User: The target is a nitroreductase from Actinomycetes, possibly a single domain of the full protein, and the binder is a nanobody of 115 residues. Both chains are numbered sequentially, so the nanobody numbers are not from an antibody scheme.
Target sequence: MTEFNHRVITEFRANNGRAGAWGTHLVLIHHRGVRSNTARINPAMSLREGDAWLVVGSAMGAPRDPAWVVNLRAHPDIDIEAVVGGHLATIPVRATELTGDQRDTAFGRFVKIALAFASYQAKAGRTLPVIRFDPATS
Starting nanobody: QVQLQESGGGLVQPGGSLRLSCAASGSLVSQYNIGWYRQPPGKQREWVATIGFFGGIRYADSVKGRFAISRDNAKNTVYLQMNDLKPEDTAVYYCNARNLEGESWGQGTQVTVSS

A model of the two together, with the target as the first chain:
Amino acid sequence: MTEFNHRVITEFRANNGRAGAWGTHLVLIHHRGVRSNTARINPAMSLREGDAWLVVGSAMGAPRDPAWVVNLRAHPDIDIEAVVGGHLATIPVRATELTGDQRDTAFGRFVKIALAFASYQAKAGRTLPVIRFDPATS
Amino acid sequence: QVQLQESGGGLVQPGGSLRLSCAASGSLVSQYNIGWYRQPPGKQREWVATIGFFGGIRYADSVKGRFAISRDNAKNTVYLQMNDLKPEDTAVYYCNARNLEGESWGQGTQVTVSS
Repeated sequence: MTEFNHRVITEFRANNGRAGAWGTHLVLIHHRGVRSNTARINPAMSLREGDAWLVVGSAMGAPRDPAWVVNLRAHPDIDIEAVVGGHLATIPVRATELTGDQRDTAFGRFVKIALAFASYQAKAGRTLPVIRFDPATS
Repeated sequence: QVQLQESGGGLVQPGGSLRLSCAASGSLVSQYNIGWYRQPPGKQREWVATIGFFGGIRYADSVKGRFAISRDNAKNTVYLQMNDLKPEDTAVYYCNARNLEGESWGQGTQVTVSS
């Protein structure tokens, strides 16, 4: 984890899930290495969808999926840190990769709030994965 | 990755105006939170204004109403229009680009407000 990532995570936690100009559009993804099972945390931009959260594995348009997407495919039952009811909480979730029309509709919401996502998609040469986090049922 | 070049600084009388430019290369300004910071003589660098990844604009209280930040995506440039300049606005002004992967700084441009 980079020194910059540590600063973002620290700011997020210290400010009840608000991180500067990102506002409350961040979640912290607690993911595990595919084989190592090593715990990692990555901040990601998010949108709410009902009780779920959406994130995009954009890697700023890099040609490969980010490691946390690969890890979530292998280990989809994880925790996120997110704002719920105005307060930061750690929430057990199940990650589902959206496909087809569901993926396209969800991705369109990201493009609507930030044109940069369209640029990432154009640069990447791959379909940027969209992951939905659903709160885990009891 | 993103490289930032500030310009538009100079010497100006109190009450005057300057427009700073932050030209980006290697990446698009729309992909970042872009901020202006300044370092007055003998003081620490302080935040001035931000235009966010999501388009939100925020200002430090000391410049609110006098400064305006804007973004021109076609020119890949962020501007800081500085009006009603005061001696306390004298500083080196820096552009900053920040995303979730890291941040980049420009080299700075000097603004001097003096009679």
What does the target's site look like?

Advisor: It combines a greasy surface with charged patches. Leu26, Pro43, Ala44 and Met45 of the target form a nonpolar area beside Trp22, and the binder's Leu100 sits there. A target helix offers Ala116, Phe117 and Tyr120 to the binder's Gln31 and Phe53, while Phe54 lies between Trp22, His25 and Met45. Another helix presents Arg7 and Glu11, which pair with the binder's Glu103 and Arg98. Asn33 rests on Ala21, and Asn99 and Glu101 meet Met60. Everything said here about structure or binding comes from a structure prediction model, not from a laboratory experiment.

User: Start with G52H. Gly52 is in CDR2 and only grazes the target's Ala21. What does a histidine do there?

Advisor: The modelled interface deteriorates sharply, and the model no longer commits to a binding pose. A likely reason is size: histidine brings a bulky ring to a place where glycine has no side chain at all. The parent stays as it is.

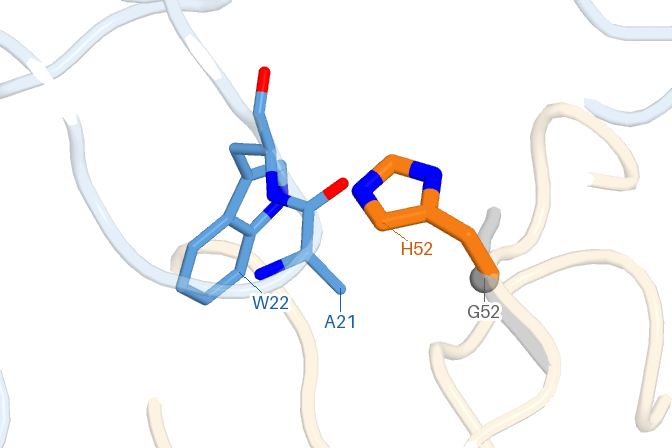
G52H laid onto the parent's pose, with the old side chain in gray, the new one in orange and the target's Ala21 and Trp22 in blue. Dashes in these pictures mark polar contacts in a single prediction; only those that persist from model to model count as bonds in the text.

User: Next, a triple mutant: L28F in CDR1 with R98L and L100R in CDR3. What do the old residues do?

Advisor: Leu28 makes slight contact with the target's Ser119. Arg98 lies against Phe4 and Trp22 and forms a salt bridge with Glu11, and Leu100 fills the nonpolar area from Trp22 to Met45. With all three replaced, the modelled interface deteriorates sharply and its placement becomes uncertain. The mutant removes a charge that faces Glu11 and puts another on greasy ground, which probably hurts, though the three effects can't be separated. The parent is kept.

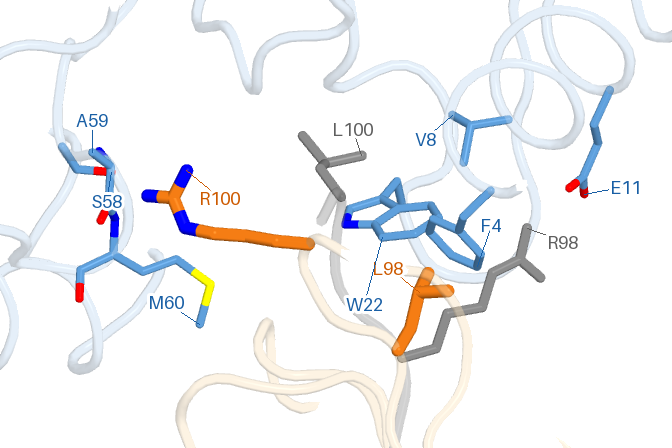
R98L and L100R laid onto the parent's pose, near the target's Phe4, Glu11, Trp22 and Met60.

User: Now Q31D, N33I and G52A together. Gln31 touches the target's Ala116 and Tyr120, Asn33 rests on Ala21, and Gly52 just reaches Ala21.

Advisor: Again the modelled interface deteriorates sharply, leaving no pose to trust. Two of the changes alter polarity or charge and the third adds a methyl group, but the combination doesn't show which one matters. The parent is unchanged.

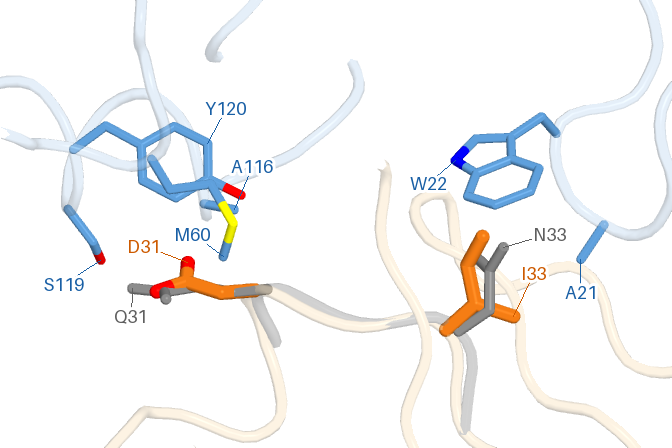
Q31D and N33I laid onto the parent's pose, with the target's Ala21, Trp22, Ala116 and Tyr120 among the residues drawn.

User: What about E103Q alone? Glu103, in CDR3, touches the target's Phe4 and forms a salt bridge with Arg7.

Advisor: The modelled interface deteriorates, though less severely than in the mutants so far, and the pose is no longer confident. Glutamine is nearly the same size but neutral, so the lost charge opposite Arg7 is the likely cause. Glu103 stays in the parent.

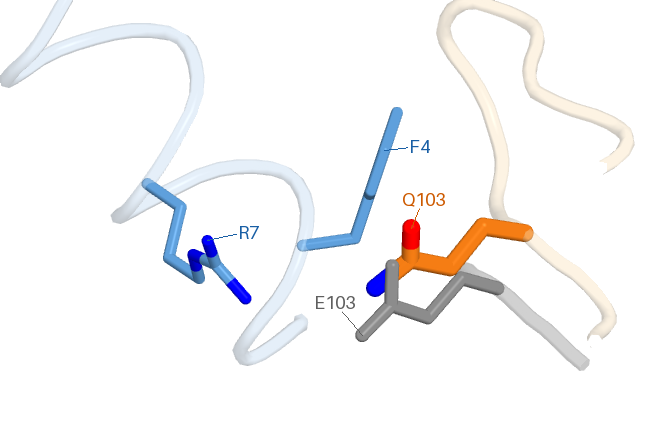
E103Q beside the target's Phe4 and Arg7.

User: Then Q31L, a single mutation in CDR1. Gln31 lies against the target's Ala116 and Tyr120. Does a greasy side chain suit that spot?

Advisor: Not according to the model: the interface deteriorates, and no reliable pose remains. Leucine is similar in size but can't form hydrogen bonds through its side chain, so the edge of this helix may favor a polar group. The parent keeps Gln31.

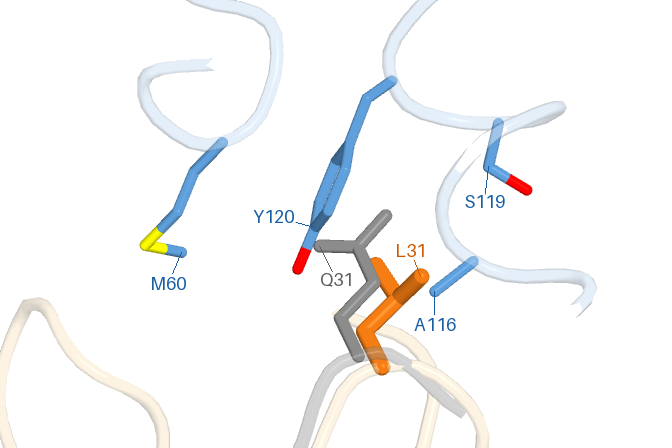
Q31L near the target's Ala116, Ser119 and Tyr120.

User: And N33D? Asn33 is also in CDR1, against the target's Ala21.

Advisor: The modelled interface deteriorates sharply, and confidence in the pose goes with it. Aspartate has almost the same shape as asparagine, so the added negative charge is the probable problem. The parent retains Asn33.

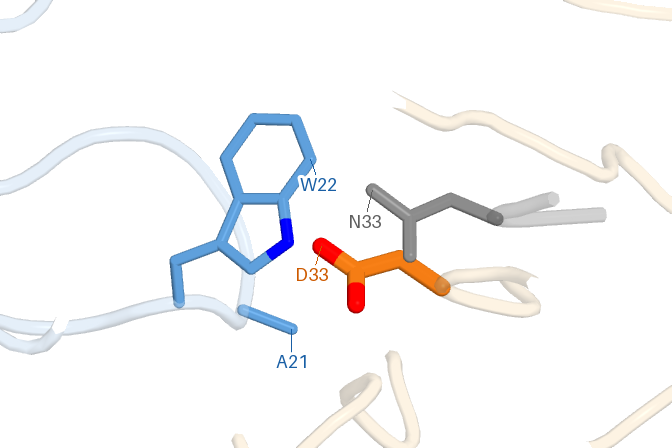
N33D next to the target's Ala21 and Trp22.

User: R98L came up earlier in a triple mutant. What happens when it is the only mutation?

Advisor: Arg98 still has its contacts with the target's Phe4 and Trp22 and its salt bridge with Glu11 in the parent. Replacing it alone makes the modelled interface deteriorate sharply, with no dependable pose. Leucine can supply nonpolar contact but no positive charge for Glu11, which probably explains the result. So this mutation is damaging by itself, and the parent keeps the arginine.

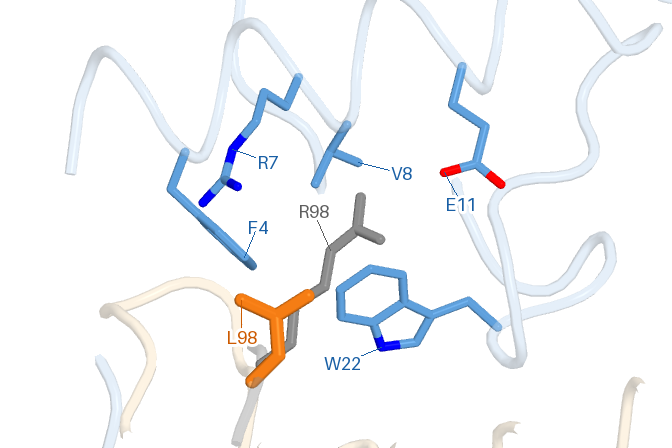
R98L with the target's Phe4, Arg7, Glu11 and Trp22 among the residues drawn.

User: Consider F53L, L100N and G102Q together. Phe53 in CDR2 covers the target's Met45, Ala114, Ala116, Phe117 and Tyr120. Leu100 sits among Trp22, Leu26, Pro43, Ala44 and Met45, and Gly102 brushes Phe4.

Advisor: The modelled interface deteriorates sharply and loses its confident placement. Asparagine is a poor match for the nonpolar surroundings of Leu100, which may contribute, but the mutant doesn't isolate any of the three changes. The parent carries none of them forward.

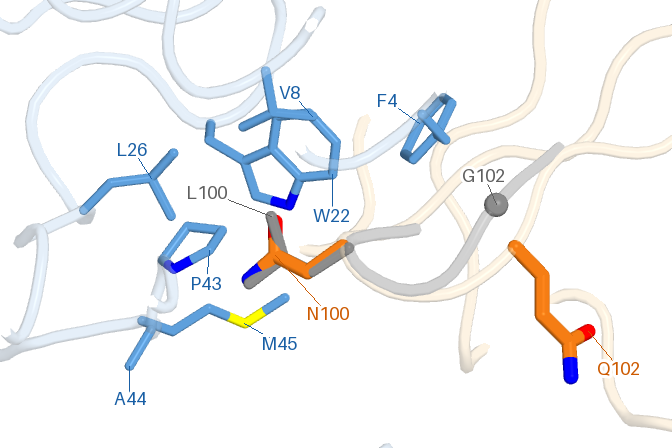
L100N and G102Q laid onto the parent's pose, near the target's Phe4, Trp22, Leu26, Pro43 and Met45.

User: Another triple: Y32S, F53Y and N99D. What is at stake?

Advisor: Tyr32 lightly touches the target's Met60, and Asn99 rests on the same residue. Phe53 has its broad contact with Met45 and the helix around Phe117. The modelled interface deteriorates sharply, and the model can't place the mutant with confidence. The changes remove one aromatic ring, add a hydroxyl to another and introduce a negative charge. The predictions don't say which of these is responsible, so the parent stands.

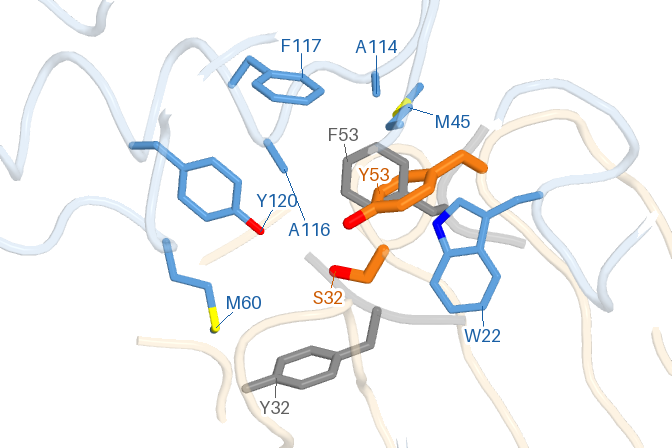
Y32S and F53Y, with the target's Met45, Met60, Ala116, Phe117 and Tyr120 among the residues drawn.

User: S30H, then. Ser30 is in CDR1 and barely meets the target's Ala116.

Advisor: Here the modelled interface improves. His30 lies against Leu115 and Ala116 and hydrogen-bonds to Ser119, and the neighboring Gln31 gains a hydrogen bond to Ser119 as well. Histidine is larger than serine and still polar, which plausibly lets it use both the nonpolar and the polar parts of this helix. The parent now carries His30.

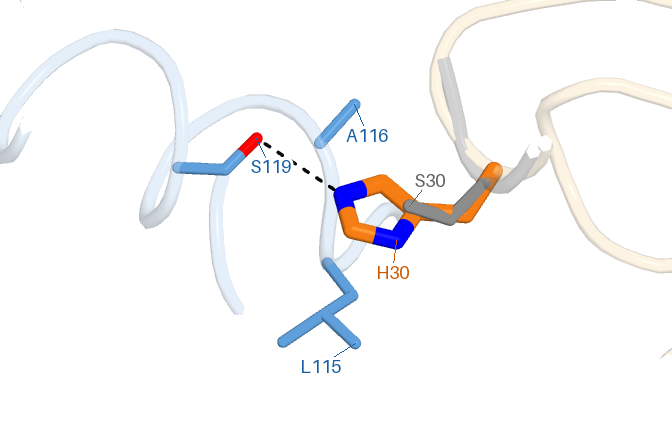
S30H beside the target's Leu115, Ala116 and Ser119.

User: On that parent, F53V. Phe53 covers the target's Met45, Ala114, Ala116, Phe117 and Tyr120, so what follows from shrinking it?

Advisor: The modelled interface improves, even though Val53 itself makes only light contact with Met45, Ile113, Ala114 and Ala116. Other binder residues shift: Thr50 now reaches Ala21, Phe54 touches Phe117, and Leu100 meets Met60. In exchange, Gln31 loses its bond to Ser119 and Phe54 its contact with Trp22. Perhaps the smaller side chain lets its neighbors settle better, but the contacts alone don't prove it. Val53 joins the parent.

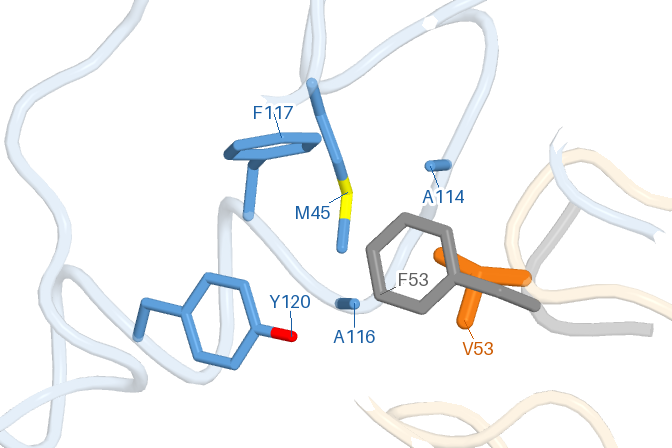
F53V near the target's Met45, Ala114, Ala116, Phe117 and Tyr120.

User: Back to position 31 with Q31R. Gln31 lies on the target's Ala116 and Tyr120. Would a positive charge help?

Advisor: The modelled interface holds level, neither better nor worse. Arg31 hydrogen-bonds to Ser119, touches Tyr120, and makes a backbone hydrogen bond to Tyr120. However, it brings its charge close to the target's Lys123, also positive, and Thr50 loses Ala21. The new bond and the like charges may roughly offset each other. The parent keeps Gln31.

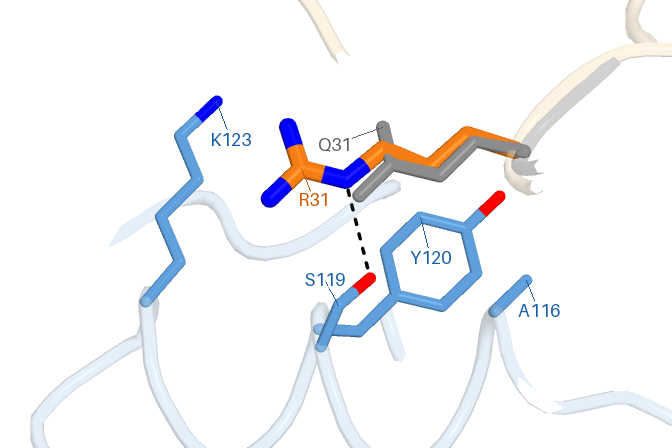
Q31R among the target's Ala116, Ser119, Tyr120 and Lys123.

User: N33W next. In this parent, Asn33 touches both Ala21 and Trp22 of the target. Could a large aromatic ring gain more?

Advisor: It doesn't in the model: the interface deteriorates sharply, and the pose is no longer credible. Tryptophan is far larger than asparagine, so crowding is a reasonable guess. Asn33 remains in the parent.

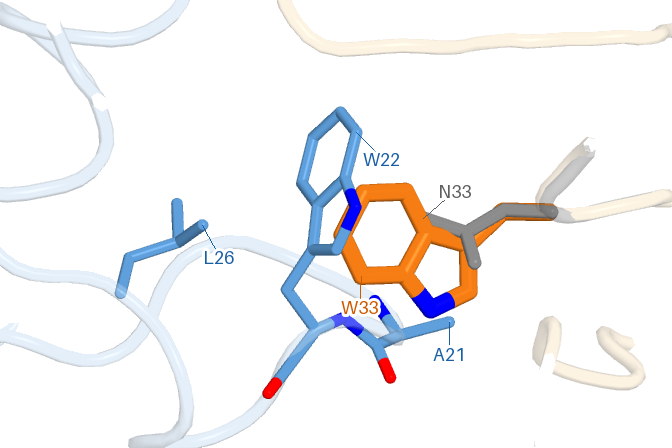
N33W laid onto the parent's pose, near the target's Ala21, Trp22 and Leu26.

User: And N33V, which is small but nonpolar, against the same Ala21 and Trp22?

Advisor: The modelled interface deteriorates sharply once more, without a confident pose. Valine is no bulkier than asparagine, so size alone is unlikely to explain this; the loss of the polar amide is a better candidate. The parent is unchanged.

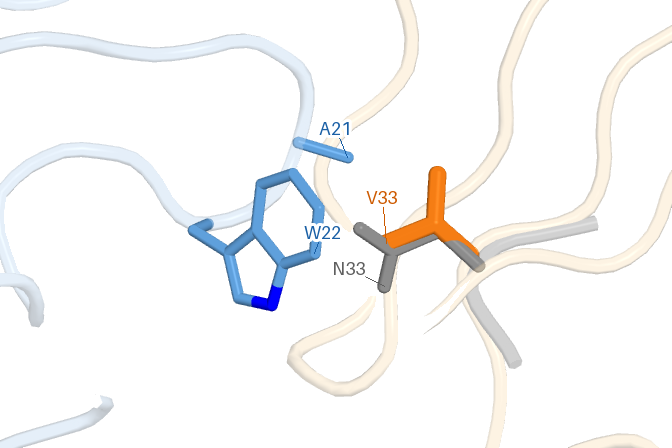
N33V beside the target's Ala21 and Trp22.

User: Now G56I in CDR2. Gly56 has no steady contact with the target.

Advisor: The modelled interface improves. Ile56 makes light contact with Ala21, Trp22, Gly23 and His25, and Phe54 gains a contact with Leu47. A nonpolar side chain where there was none probably adds a little buried surface. The parent takes on Ile56.

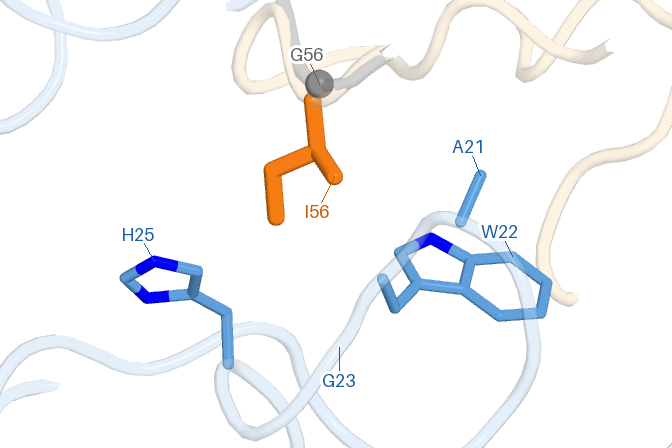
G56I near the target's Ala21, Trp22, Gly23 and His25.

User: What does L100T do by itself? Leu100 lies among the target's Trp22, Leu26, Pro43 and Ala44.

Advisor: The modelled interface deteriorates. Thr100 keeps only Trp22 and Pro43. Val53 gains firmer contact with Met45, but Phe54 loses Leu47 and Arg98 loses Trp22. Threonine is smaller and more polar than leucine, so it likely fills this greasy area less well. Leu100 stays.

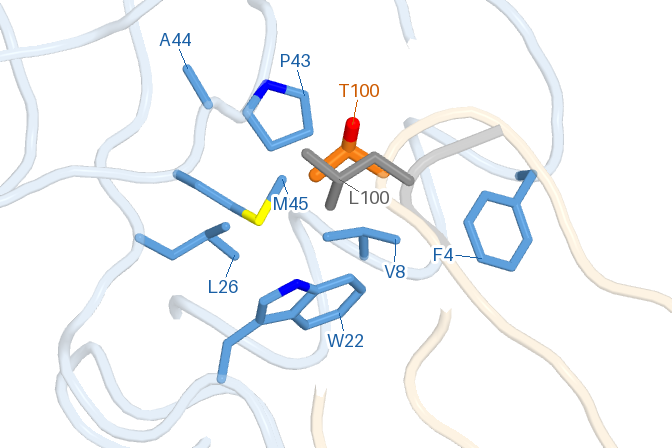
L100T with the target's Trp22, Leu26, Pro43, Ala44 and Met45 among the residues drawn.

User: Take Q31E, T50Y and G102R together. Gln31 touches the target's Ala116 and Tyr120 and makes a backbone hydrogen bond to Tyr120, Thr50 rests on Ala21, and Gly102 grazes Phe4.

Advisor: The modelled interface improves. Glu31 forms a salt bridge with Lys123 and touches Ala116, Ser119 and Tyr120. Tyr50 lies on Gly20 and Ala21, and its side chain hydrogen-bonds to the backbone of Gly20. Arg102 still only grazes Phe4, while Arg98 loses Trp22. The opposite charges at Glu31 and Lys123 are a plausible benefit, but the credit can't be divided among the three. All of them enter the parent.

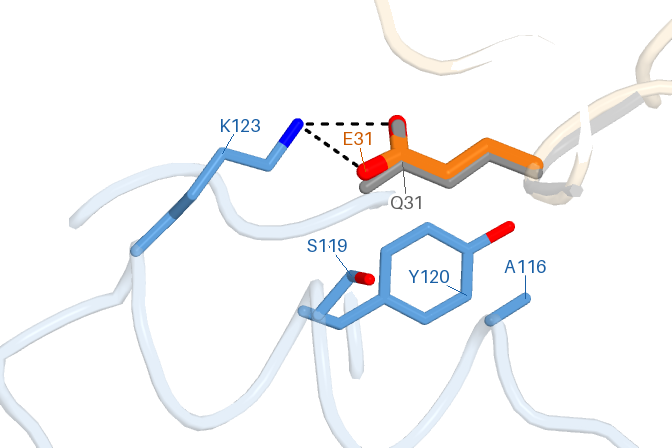
Q31E beside the target's Ala116, Ser119, Tyr120 and Lys123.

User: And Y50F, I56F and L100G on top of that? Tyr50 has its bond to Gly20, Ile56 its light contacts around Trp22, and Leu100 its place from Trp22 to Met45.

Advisor: The modelled interface deteriorates sharply, and the pose loses all confidence. The mutant gives up Tyr50's hydroxyl and the whole side chain of Leu100, either of which could matter, but their shares are unknown. The parent stays as it was.

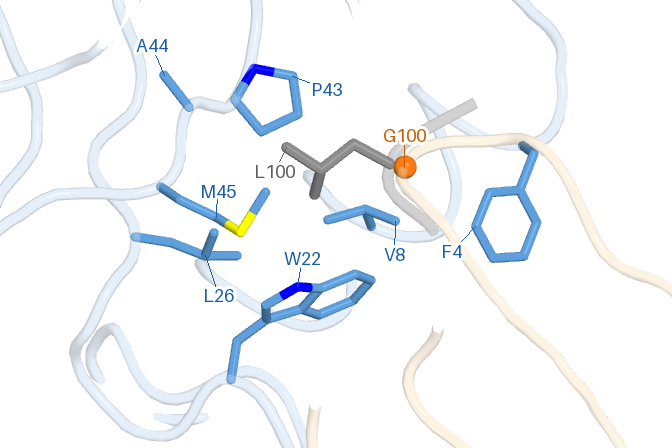
L100G laid onto the parent's pose, near the target's Trp22, Leu26, Pro43, Ala44 and Met45.

User: Which design is the best overall, then?

Advisor: It is the parent with S30H, F53V, G56I, Q31E, T50Y and G102R. Compared with the starting nanobody, its modelled interface improves greatly, and the predicted pose is confident.
Best design: QVQLQESGGGLVQPGGSLRLSCAASGSLVHEYNIGWYRQPPGKQREWVAYIGVFGIIRYADSVKGRFAISRDNAKNTVYLQMNDLKPEDTAVYYCNARNLERESWGQGTQVTVSS

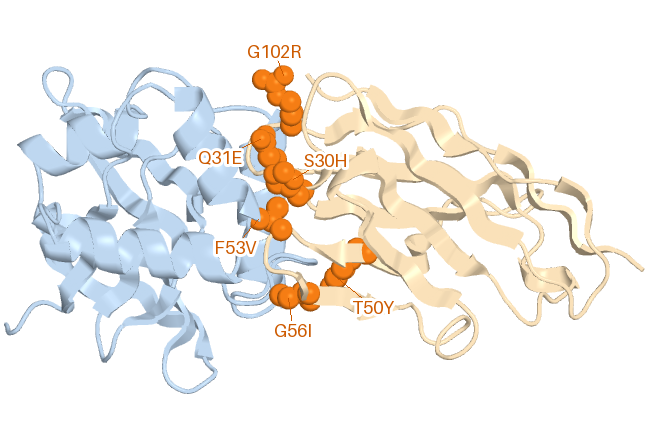
The whole complex, with the target in pale blue, the nanobody in pale orange and the side chains that differ from the start as orange spheres.

User: So what does this target want from a binder?

Advisor: The predictions favor matching its charges first. Position 98 needs a positive side chain for the target's Glu11, since leucine fails there even alone, and position 103 favors a negative one for Arg7. At position 31, near Lys123, leucine is worse and arginine gains nothing; glutamate appears in an improved design, though alongside other mutations, and aspartate only in a failed combination.

Position 100 favors a nonpolar side chain that fills the area around Trp22, Leu26, Pro43, Ala44 and Met45. Threonine alone weakens the modelled interface, and arginine, asparagine and glycine appear only in combinations that fail. Position 33 favors asparagine: aspartate, valine and tryptophan each fail alone, so charge, lost polarity and bulk all look risky.

Around these anchors, the model rewards histidine at 30, valine at 53 and isoleucine at 56. Tyrosine at 50 looks promising for its bond to Gly20, but its own contribution is untested, as is that of arginine at 102. Glycine at 52 is best left alone, as histidine there is badly tolerated. The broader lesson is that more contact at one position isn't always better: Val53 touches less than Phe53 did, yet the predicted interface as a whole gains.